The starting design was a 126-residue nanobody modelled against the protein component of bacterial ribonuclease P, with its long CDR3 loop running alongside a target strand.

Target sequence: MSLIDRIRDRDAFVRLRRDGLRVRSAPMWCSFVADSTIAPPQVAFAVSRALGNAVTRNRLRRRLRVILSNADVPNGLFLFGGRPPLGELTFVELEIRVAALLVAAQHARDQP

Starting nanobody: EVQLVESGGGVVQPGGSLRLSCAASGFTLSSYDMYWYRQAAGIERELIASIMKSGSIYYVDSVKGRFTISRDNSENTMYLQMNSLRAEDTGLYYCARAIEILVSRRPLSEDDFDYWGQGTLVTVSS

Here is the predicted structure of the unmutated complex.
Amino acid sequence: MSLIDRIRDRDAFVRLRRDGLRVRSAPMWCSFVADSTIAPPQVAFAVSRALGNAVTRNRLRRRLRVILSNADVPNGLFLFGGRPPLGELTFVELEIRVAALLVAAQHARDQP
Amino acid sequence: EVQLVESGGGVVQPGGSLRLSCAASGFTLSSYDMYWYRQAAGIERELIASIMKSGSIYYVDSVKGRFTISRDNSENTMYLQMNSLRAEDTGLYYCARAIEILVSRRPLSEDDFDYWGQGTLVTVSS
């Protein structure tokens, strides 16, 4: 079980936009900035109204936090988001996408 | 070479039915999340239905109860059965394959799909 923290610094979002490695596992995506000095990893969610009503969006955020707290999340900054039908995926389908995103992010971090 | 070929479009009266097909070649259809989109004149493509590789199926509200997505793995083909058609269902219908994994240094808003068919036209008119 890994600790994760929320992004607290507005410069983090600038770093994610400017420098972030974009990883996609449709319908989900993330932006990742590797940074060993940011431990635990800091995460945010881009969950737009296109993904559902407020109940659906809040449930999605809760499920993603649970999945990430049980995953091996690389140190640094993450922004997670997606497009329809992300808000309607099952918990297992979400786990598969998060795992794929994290594996790809780790591999890209480890490349010279 | 990956290809998606839609067929089954045509002209139908309101209340009618059509069955669209999306024949896939160059990949195993059931190994990917697959989507149906439609595009009416002058508007952006809109999601209609999707079938995940897991078998989970999703519809937009406007077509729930009228449209049914399915696939036949032995024919490597996805289908969209459209019943109770309305004038607002008129448009060009596309199937699309979802990107499995993409890694990029460009944090831009990009399409979630790596392959699209050419589309099949559905016209609902009296």
């Amino acid at each position: 079980m890994s600790l994760i923290d929320r992004i607290r610094d507005r410069d983090a979002f600038v770093r994610l936009r400017r420098d972030g490695l974009r990883v996609r596992s449709a319908p989900m995506w993330c932006s990742f900035v590797a940074d060993s000095t940011i431990a635990p990893p800091q995460v945010a969610f881009a969950v737009s109204r296109a993904l559902g009503n407020a109940v659906t969006r809040n449930r999605l955020r809760r499920r993603l936090r649970v999945i990430l707290s049980n995953a091996d999340v690389p140190n640094g900054l993450f922004l997670f988001g997606g497009r329809p039908p992300l808000g309607e995926l099952t918990f297992v389908e979400l786990e598969i996408r998060v795992a794929a995103l994290l594996v790809a992010a780790q591999h890209a971090r480890d490349q010279p | 070479e990956v290809q998606l070929v839609e067929s089954g479009g045509g002209v139908v009266q309101p209340g009618g039915s059509l069955r669209l097909s999306c024949a896939a070649s160059g990949f195993t259809l059931s190994s990917y999340d697959m989507y149906w989109y439609r595009q009416a004149a002058g508007i952006e493509r809109e999601l209609i239905a999707s079938i995940m590789k897991s078998g989970s199926i999703y519809y937009v509200d406007s077509v729930k109860g009228r449209f049914t997505i399915s696939r036949d793995n032995s024919e490597n083909t996805m289908y969209l059965q459209m019943n109770s058609l309305r004038a607002e269902d008129t448009g060009l219908y596309y199937c699309a394959r979802a990107i499995e994994i993409l890694v990029s240094r460009r944090p831009l808003s990009e399409d979630d799909f790596d392959y699209w068919g050419q589309g099949t036209l559905v016209t609902v008119s009296s």

Residues were numbered sequentially along each chain, without an antibody scheme. In CDR3, Ile99, Leu102 and Ser104 made backbone hydrogen bonds with target Ala26, Arg24 and Arg22, respectively. CDR2 lay against target Pro85, Glu88, Leu89 and Glu93, and Asp33 of CDR1 formed a salt bridge with target Arg97. Every structure and binding effect described here was a computational prediction, not a measurement. Each trial was compared with the parent sequence, meaning the best design up to that point.

Trial 1 made the CDR3 swap Arg105Asn, replacing an arginine that rested against target Leu21. With asparagine there, engagement with the target was predicted to be impaired. No reliable bound arrangement emerged, but the shorter side chain may have lacked the hydrocarbon stretch that let arginine cover a leucine.

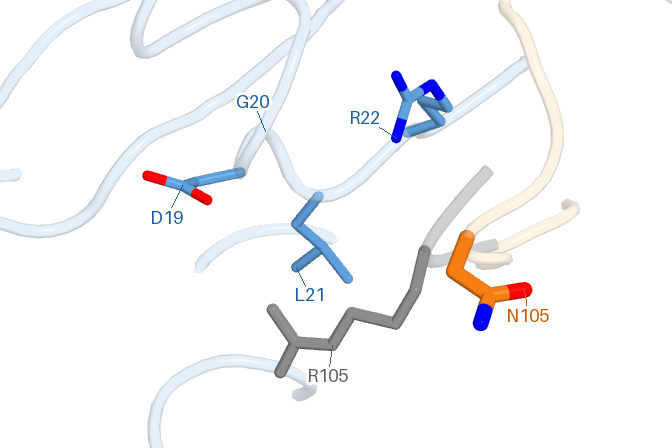
Arg105Asn is shown near target Gly20, Leu21 and Arg22, with the old side chain gray, the new one orange and target residues blue. Throughout, dashed lines are the polar contacts of just the one model drawn; a bond that most other predictions lack is treated as absent in the text.

Trial 2 combined Leu102Val and Arg105Gly in CDR3. Leu102 had touched target Arg24 and bonded to its backbone, while Arg105 had covered target Leu21. So altered, the binder was expected to bind far less readily. It could not be placed with confidence, and although the missing arginine plausibly contributed, the swaps were not separated.

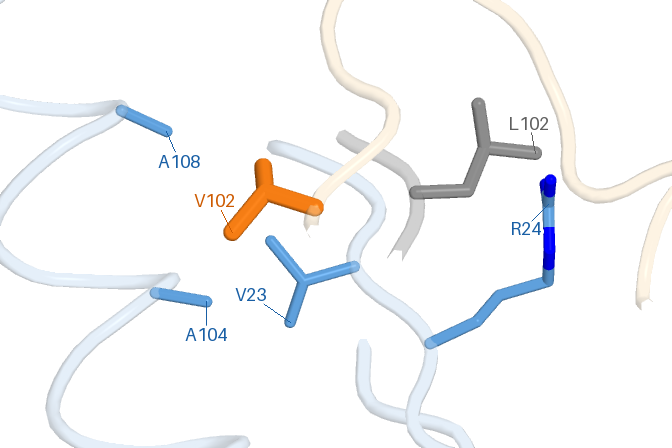
Leu102Val is shown with target Val23, Arg24, Ala104 and Ala108.

Trial 3 introduced Leu108Phe and Phe113Trp further along CDR3. Leu108 had only grazed target Arg22 and Arg24, and Phe113 had made no lasting contact. The computed call was that binding went up, and both swaps entered the parent sequence. Phe108 now lay across target Arg22, Val23 and Arg24, while Trp113 nestled among target Arg24, Ala26, Pro27, Trp29 and Arg83. Binder Asp114 gained a salt bridge to target Arg83, although binder Tyr35, Glu110 and Asp112 gave up contacts. Broad aromatic faces suit flat arginine groups and nonpolar rings, which probably explained the pair's gain.

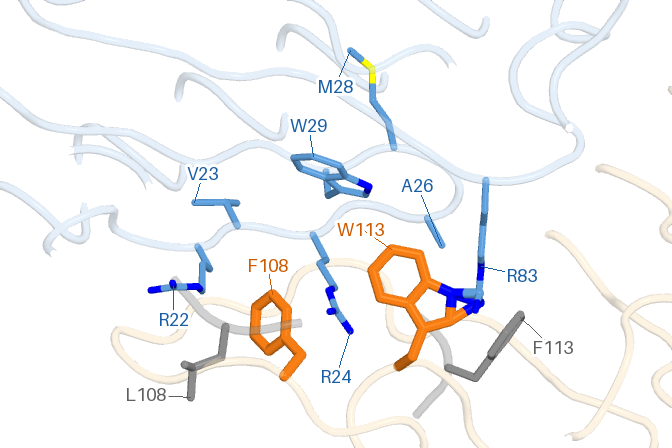
Leu108Phe and Phe113Trp are shown with target Arg22, Arg24, Trp29 and Arg83, the old binder laid onto the new pose.

Trial 4 paired Ser104Pro with Phe108Ile, changing the backbone partner of target Arg22 and the ring spanning target Arg22 to Arg24. There was reason to expect much weaker binding. No dependable pose was found. Proline lacks the amide hydrogen used in strand pairing and isoleucine has no aromatic face, so either could have been responsible.

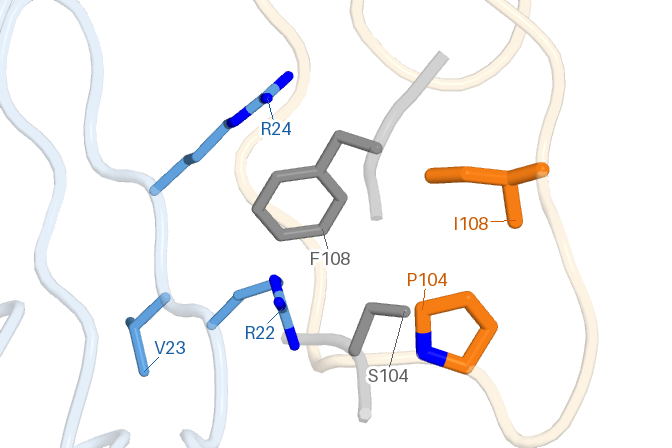
Ser104Pro and Phe108Ile are shown by target Arg22, Val23 and Arg24, the variant laid onto the parent's pose.

Trial 5 tested Tyr35Ala in CDR1, where tyrosine only brushed target Ala26, Pro27 and Pro85. Grafting this swap onto the parent sequence greatly loosened its predicted grip, and the binder's placement became uncertain. Such light contacts did not explain the loss; the ring may have supported the nanobody's own binding surface.

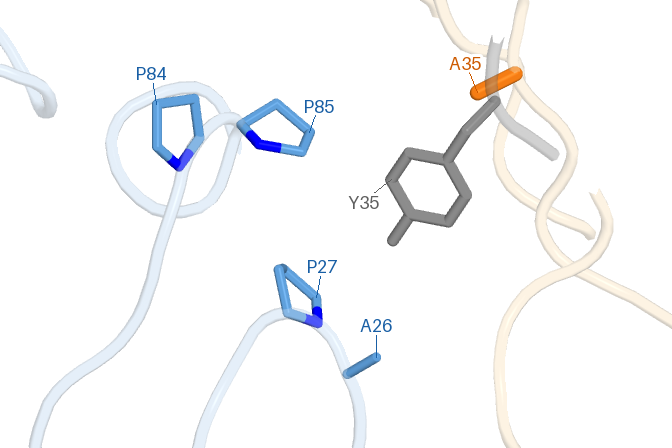
Tyr35Ala is shown with target Ala26, Pro27, Pro84 and Pro85.

Trial 6 made the CDR3 swap Leu102Gly, at a residue that now held target Arg24 through the backbone alone. With glycine in place, modelled engagement was enhanced, and the swap was carried forward. The hydrogen bond persisted. Binder Ile99 and Pro107 settled against target Arg24 and Arg22, respectively, and binder Asp112 gained a backbone hydrogen bond to target Arg24, while binder Ile101 and Val103 lost some packing. Removing the side chain probably let the loop fit more closely around the arginines.

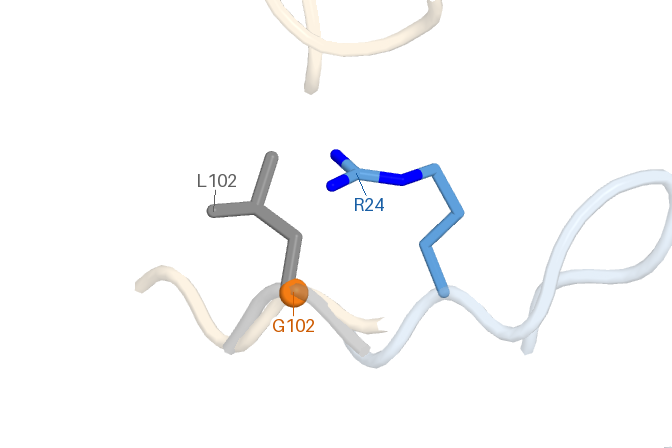
Leu102Gly is shown beside target Arg24.

Trial 7 introduced Trp113Asp, replacing the CDR3 ring lodged among target Arg24, Ala26, Pro27, Trp29 and Arg83. The resulting binder was predicted to bind far less readily and had no well-defined pose. A negative charge near the arginines apparently could not substitute for broad packing.

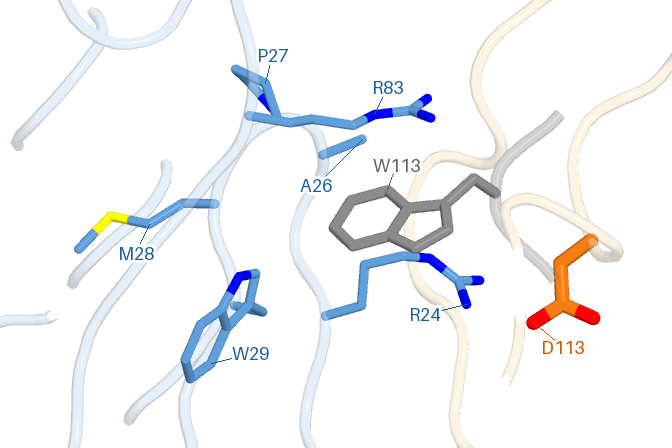
Trp113Asp is shown with target Arg24, Pro27, Trp29 and Arg83, the variant laid onto the parent's pose.

Trial 8 tested Ile99Val in CDR3, where isoleucine leaned on target Arg24 and made a backbone hydrogen bond to it. Predicted binding was essentially flat, and the parent sequence was retained. Valine kept the packing without the hydrogen bond, suggesting that a smaller branched side chain sufficed.

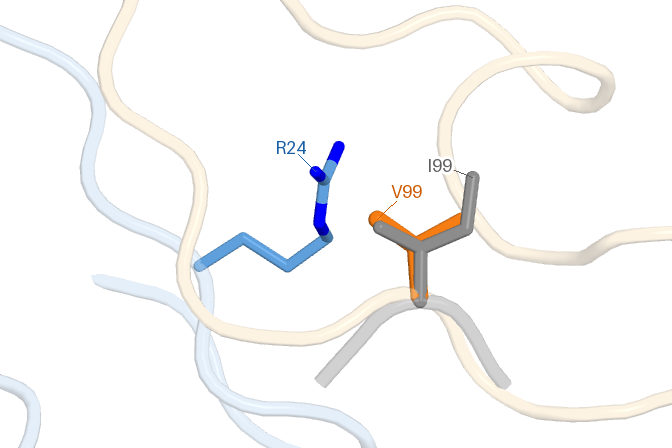
Ile99Val is shown beside target Arg24.

Trial 9 made the CDR1 swap Tyr35Trp, at a tyrosine in light contact with target Pro27, Arg83 and Pro85. The calculation gave reason to expect weaker binding. Yet tryptophan pressed against target Pro85, and binder Ile101 regained target Ala100, so the contacts did not explain the result. With alanine also disfavored, tyrosine seemed well sized for this position.

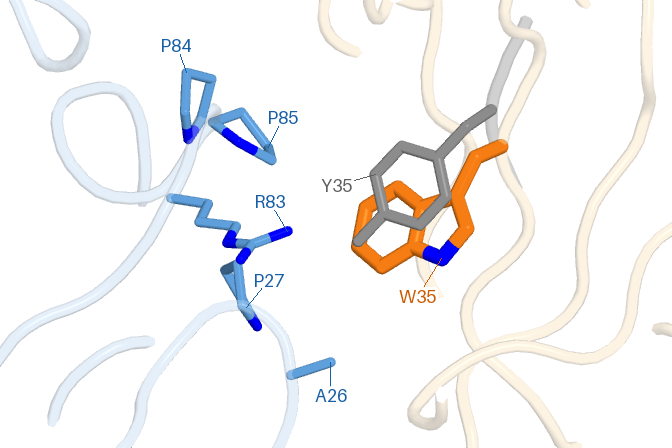
Tyr35Trp is shown with target Pro27, Arg83, Pro84 and Pro85.

Trial 10 combined Lys53Asp in CDR2 with Ser104Arg in CDR3. Lys53 had sat near the like-charged target Arg97, and Ser104 had paired with the backbone of target Arg22. Adding both greatly loosened the modelled grip. Asp53 scarcely reached target Arg97, Arg104 kept the backbone bond, and binder Val103 regained target Val23. A new positive charge beside target Arg22 may have been costly, but neither swap was tested alone.

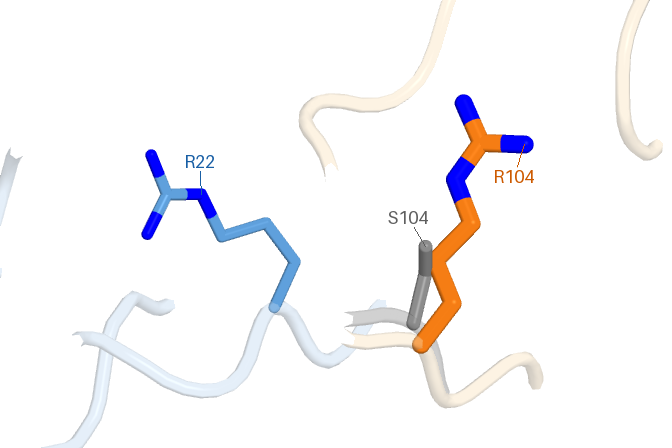
Ser104Arg is shown beside target Arg22.

Trial 11 introduced Tyr58Trp in CDR2, where tyrosine lay against target Pro84, Pro85 and Glu88. With the larger ring, engagement was expected to be impaired. Tryptophan kept those partners, but binder Ser56 lost its hydrogen bond to target Glu93, and contacts shifted at binder Glu100 and Ile101. The extra bulk may have disturbed the neighboring polar fit.

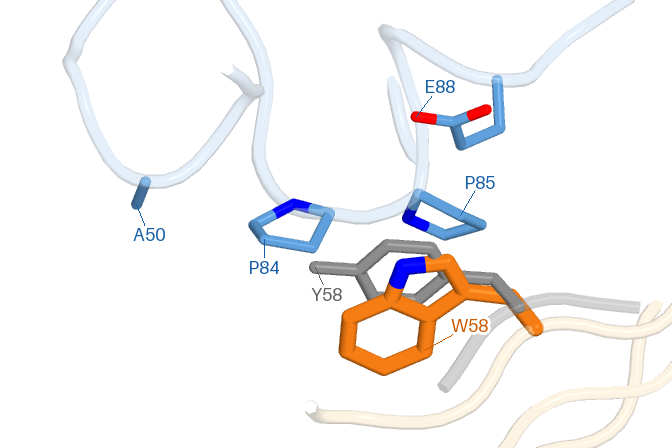
Tyr58Trp is shown with target Pro84, Pro85 and Glu88.

Trial 12 tested Trp113Tyr, at the CDR3 tryptophan filling the site around target Pro27, Trp29 and Arg83. Carrying tyrosine, the binder was computed to bind less readily. The new ring only skimmed target Arg83, and binder Ile99, Pro107 and Phe108 lost packing along the target strand, despite gains at binder Glu100 and Ile101. A single ring was probably too small to span the site and brace the loop.

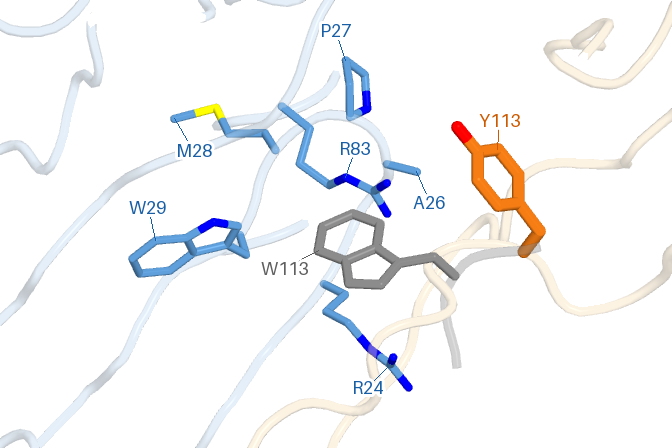
Trp113Tyr is shown with target Arg24, Pro27, Trp29 and Arg83.

Trial 13 paired Ser50Glu in CDR2 with Gly102Leu in CDR3. Ser50 had faintly touched target Pro85, and Gly102 had bonded to the backbone of target Arg24. The prediction was that binding went sharply down, with no trustworthy pose. Restoring leucine undid an earlier gain, and glutamate may have added a penalty by placing charge near a nonpolar proline.

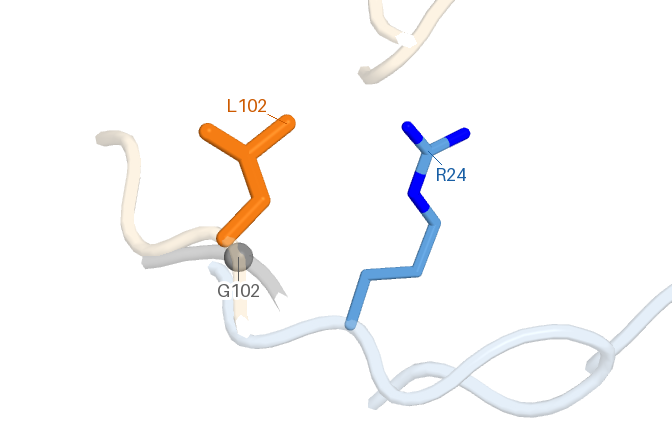
Gly102Leu is shown beside target Arg24.

Trial 14 combined Tyr35Ala in CDR1 with Ser54Asn in CDR2. Tyr35 had grazed target Pro27, Arg83 and Pro85, while Ser54 had touched and hydrogen-bonded to target Glu93. Much weaker binding was to be expected, and the complex could not be modelled reliably. Tyr35Ala alone had been very damaging in an earlier parent sequence, so little could be inferred about asparagine.

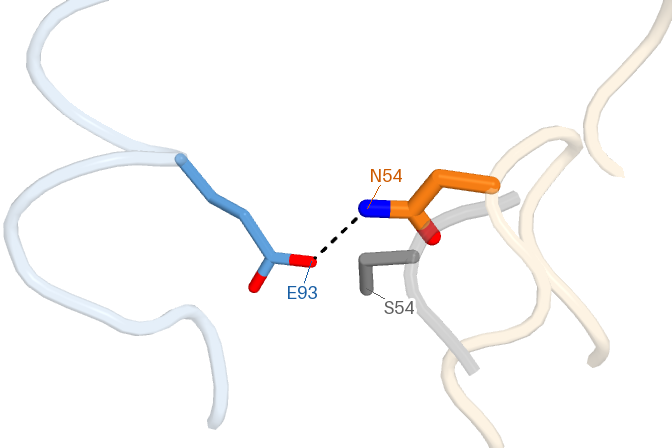
Ser54Asn is shown beside target Glu93.

Trial 15 made the CDR3 swap Arg106Gly, removing a side chain in marginal contact with target Arg22. Placing it in the parent sequence loosened the predicted grip. Glycine remained just as peripheral, but binder Ile99, Ile101 and Pro107 lost packing on the target strand, while binder Glu100 and Ile101 found other contacts. Added flexibility here may have unsettled the loop.

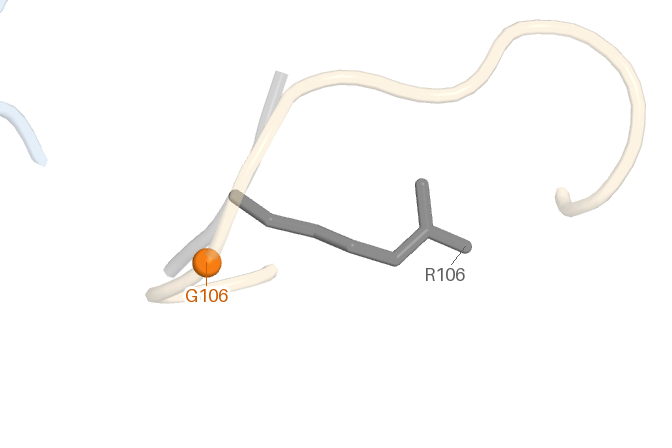
Arg106Gly is shown with no target residue close enough to be drawn.

Trial 16 introduced Glu100Pro in CDR3, where glutamate shared a backbone hydrogen bond with target Ala26. Once the binder took on proline, its predicted engagement was enhanced, and the swap joined the parent sequence. The bond remained, as proline's carbonyl can still accept one. Unchanged contacts did not explain the gain, but the ring may have held the loop near its bound shape.

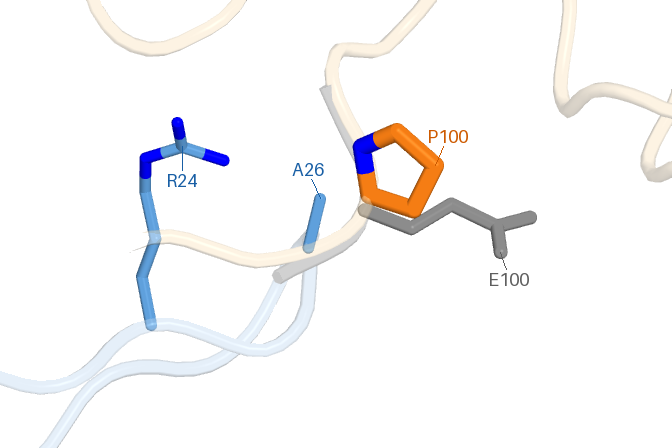
Glu100Pro is shown with target Arg24 and Ala26.

Trial 17 paired Asp33Thr in CDR1 with Phe108Tyr in CDR3. Asp33 had formed the salt bridge to target Arg97, and Phe108 had covered target Arg22, Val23 and Arg24. Bearing both swaps, the binder was expected to bind far less readily, and its position was unresolved. The missing charge, a poorly accommodated hydroxyl, or both could have been responsible.

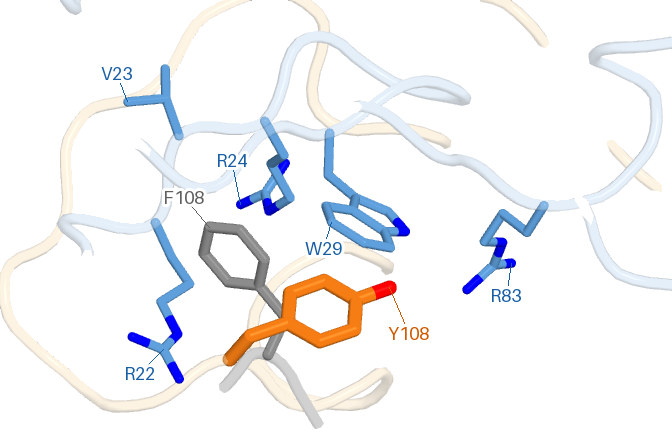
Phe108Tyr is shown with target Arg22, Val23, Arg24 and Trp29, the variant laid onto the parent's pose.

Trial 18 combined Phe108Leu and Trp113Phe, changing the CDR3 rings that lay over target Arg22 to Arg24 and against target Pro27, Trp29 and Arg83. The computed call was a steep fall in binding. Leu108 reached target Arg22, Arg24, Trp29 and Ser31 and made a backbone hydrogen bond to target Arg83, but Phe113 had no stable contact. Binder Ile99 and Pro100 also lost backbone bonds, suggesting that the loop had shifted out of its former seat.

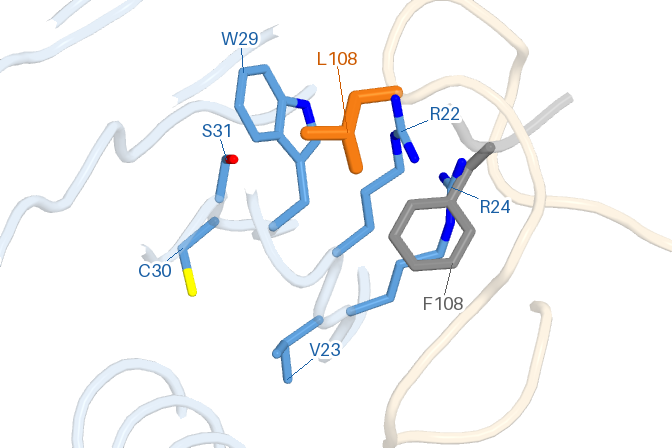
Phe108Leu is shown with target Arg22, Arg24, Trp29 and Ser31.

Trial 19 tested Trp113Phe alone, replacing the ring that touched target Arg24, Ala26, Pro27, Trp29 and Arg83. There were grounds to predict much weaker binding. Phenylalanine merely brushed target Arg83, and binder Ile99 and Pro100 lost their bonds to target Arg24 and Ala26. New contacts, including a salt bridge from binder Asp112 to target Arg24, did not compensate. Tryptophan's fused rings thus appeared to anchor the loop, and their loss could have accounted for much of the preceding result.

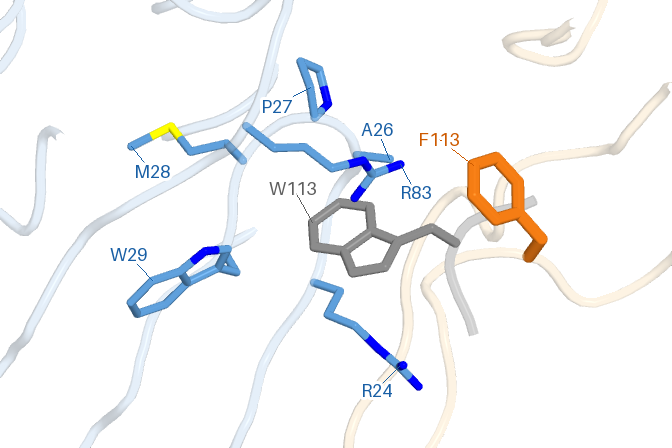
Trp113Phe is shown with target Arg24, Ala26, Pro27, Trp29 and Arg83.

The best design overall carried Glu100Pro, Leu102Gly, Leu108Phe and Phe113Trp. It was predicted to bind far better than the starting nanobody, with a confidently modelled interface.

Final sequence: EVQLVESGGGVVQPGGSLRLSCAASGFTLSSYDMYWYRQAAGIERELIASIMKSGSIYYVDSVKGRFTISRDNSENTMYLQMNSLRAEDTGLYYCARAIPIGVSRRPFSEDDWDYWGQGTLVTVSS

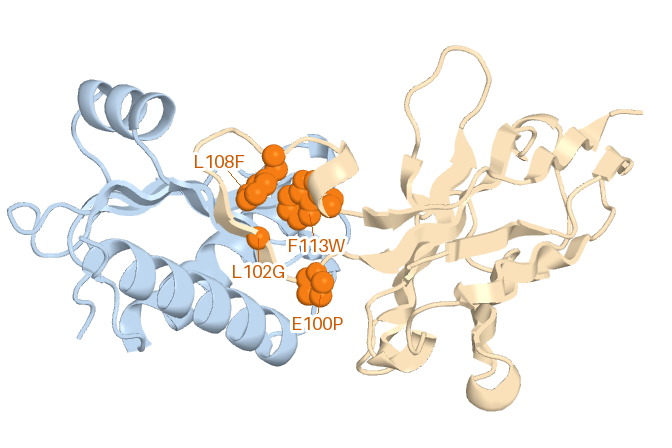
The whole final complex is shown with the target pale blue, the binder pale orange and side chains differing from the start as orange spheres.

Taken together, the predictions favored a CDR3 that paired its backbone with target Arg22, Arg24 and Ala26 and covered the adjoining surface with aromatic rings. The clearest preference was tryptophan at binder position 113, where tyrosine, phenylalanine and aspartate all fell short. Phenylalanine appeared to suit position 108, although it was only ever changed alongside another residue. Loop shape also seemed important: the predictions preferred proline at 100 and glycine at 102, accepted isoleucine or valine at 99, and favored arginine over asparagine at 105 and over glycine at 106.

Outside CDR3, they favored tyrosine at binder positions 35 and 58, disfavoring tryptophan at either and alanine at 35. The best model also kept binder Asp33 opposite target Arg97, and the small hydroxyl side chains of binder Ser54 and Ser56 at target Glu93, though none was varied alone. Proline or arginine at binder position 104 and acidic residues at 50 or 53 appeared only in strongly disfavored pairs, so the case for avoiding them remained provisional.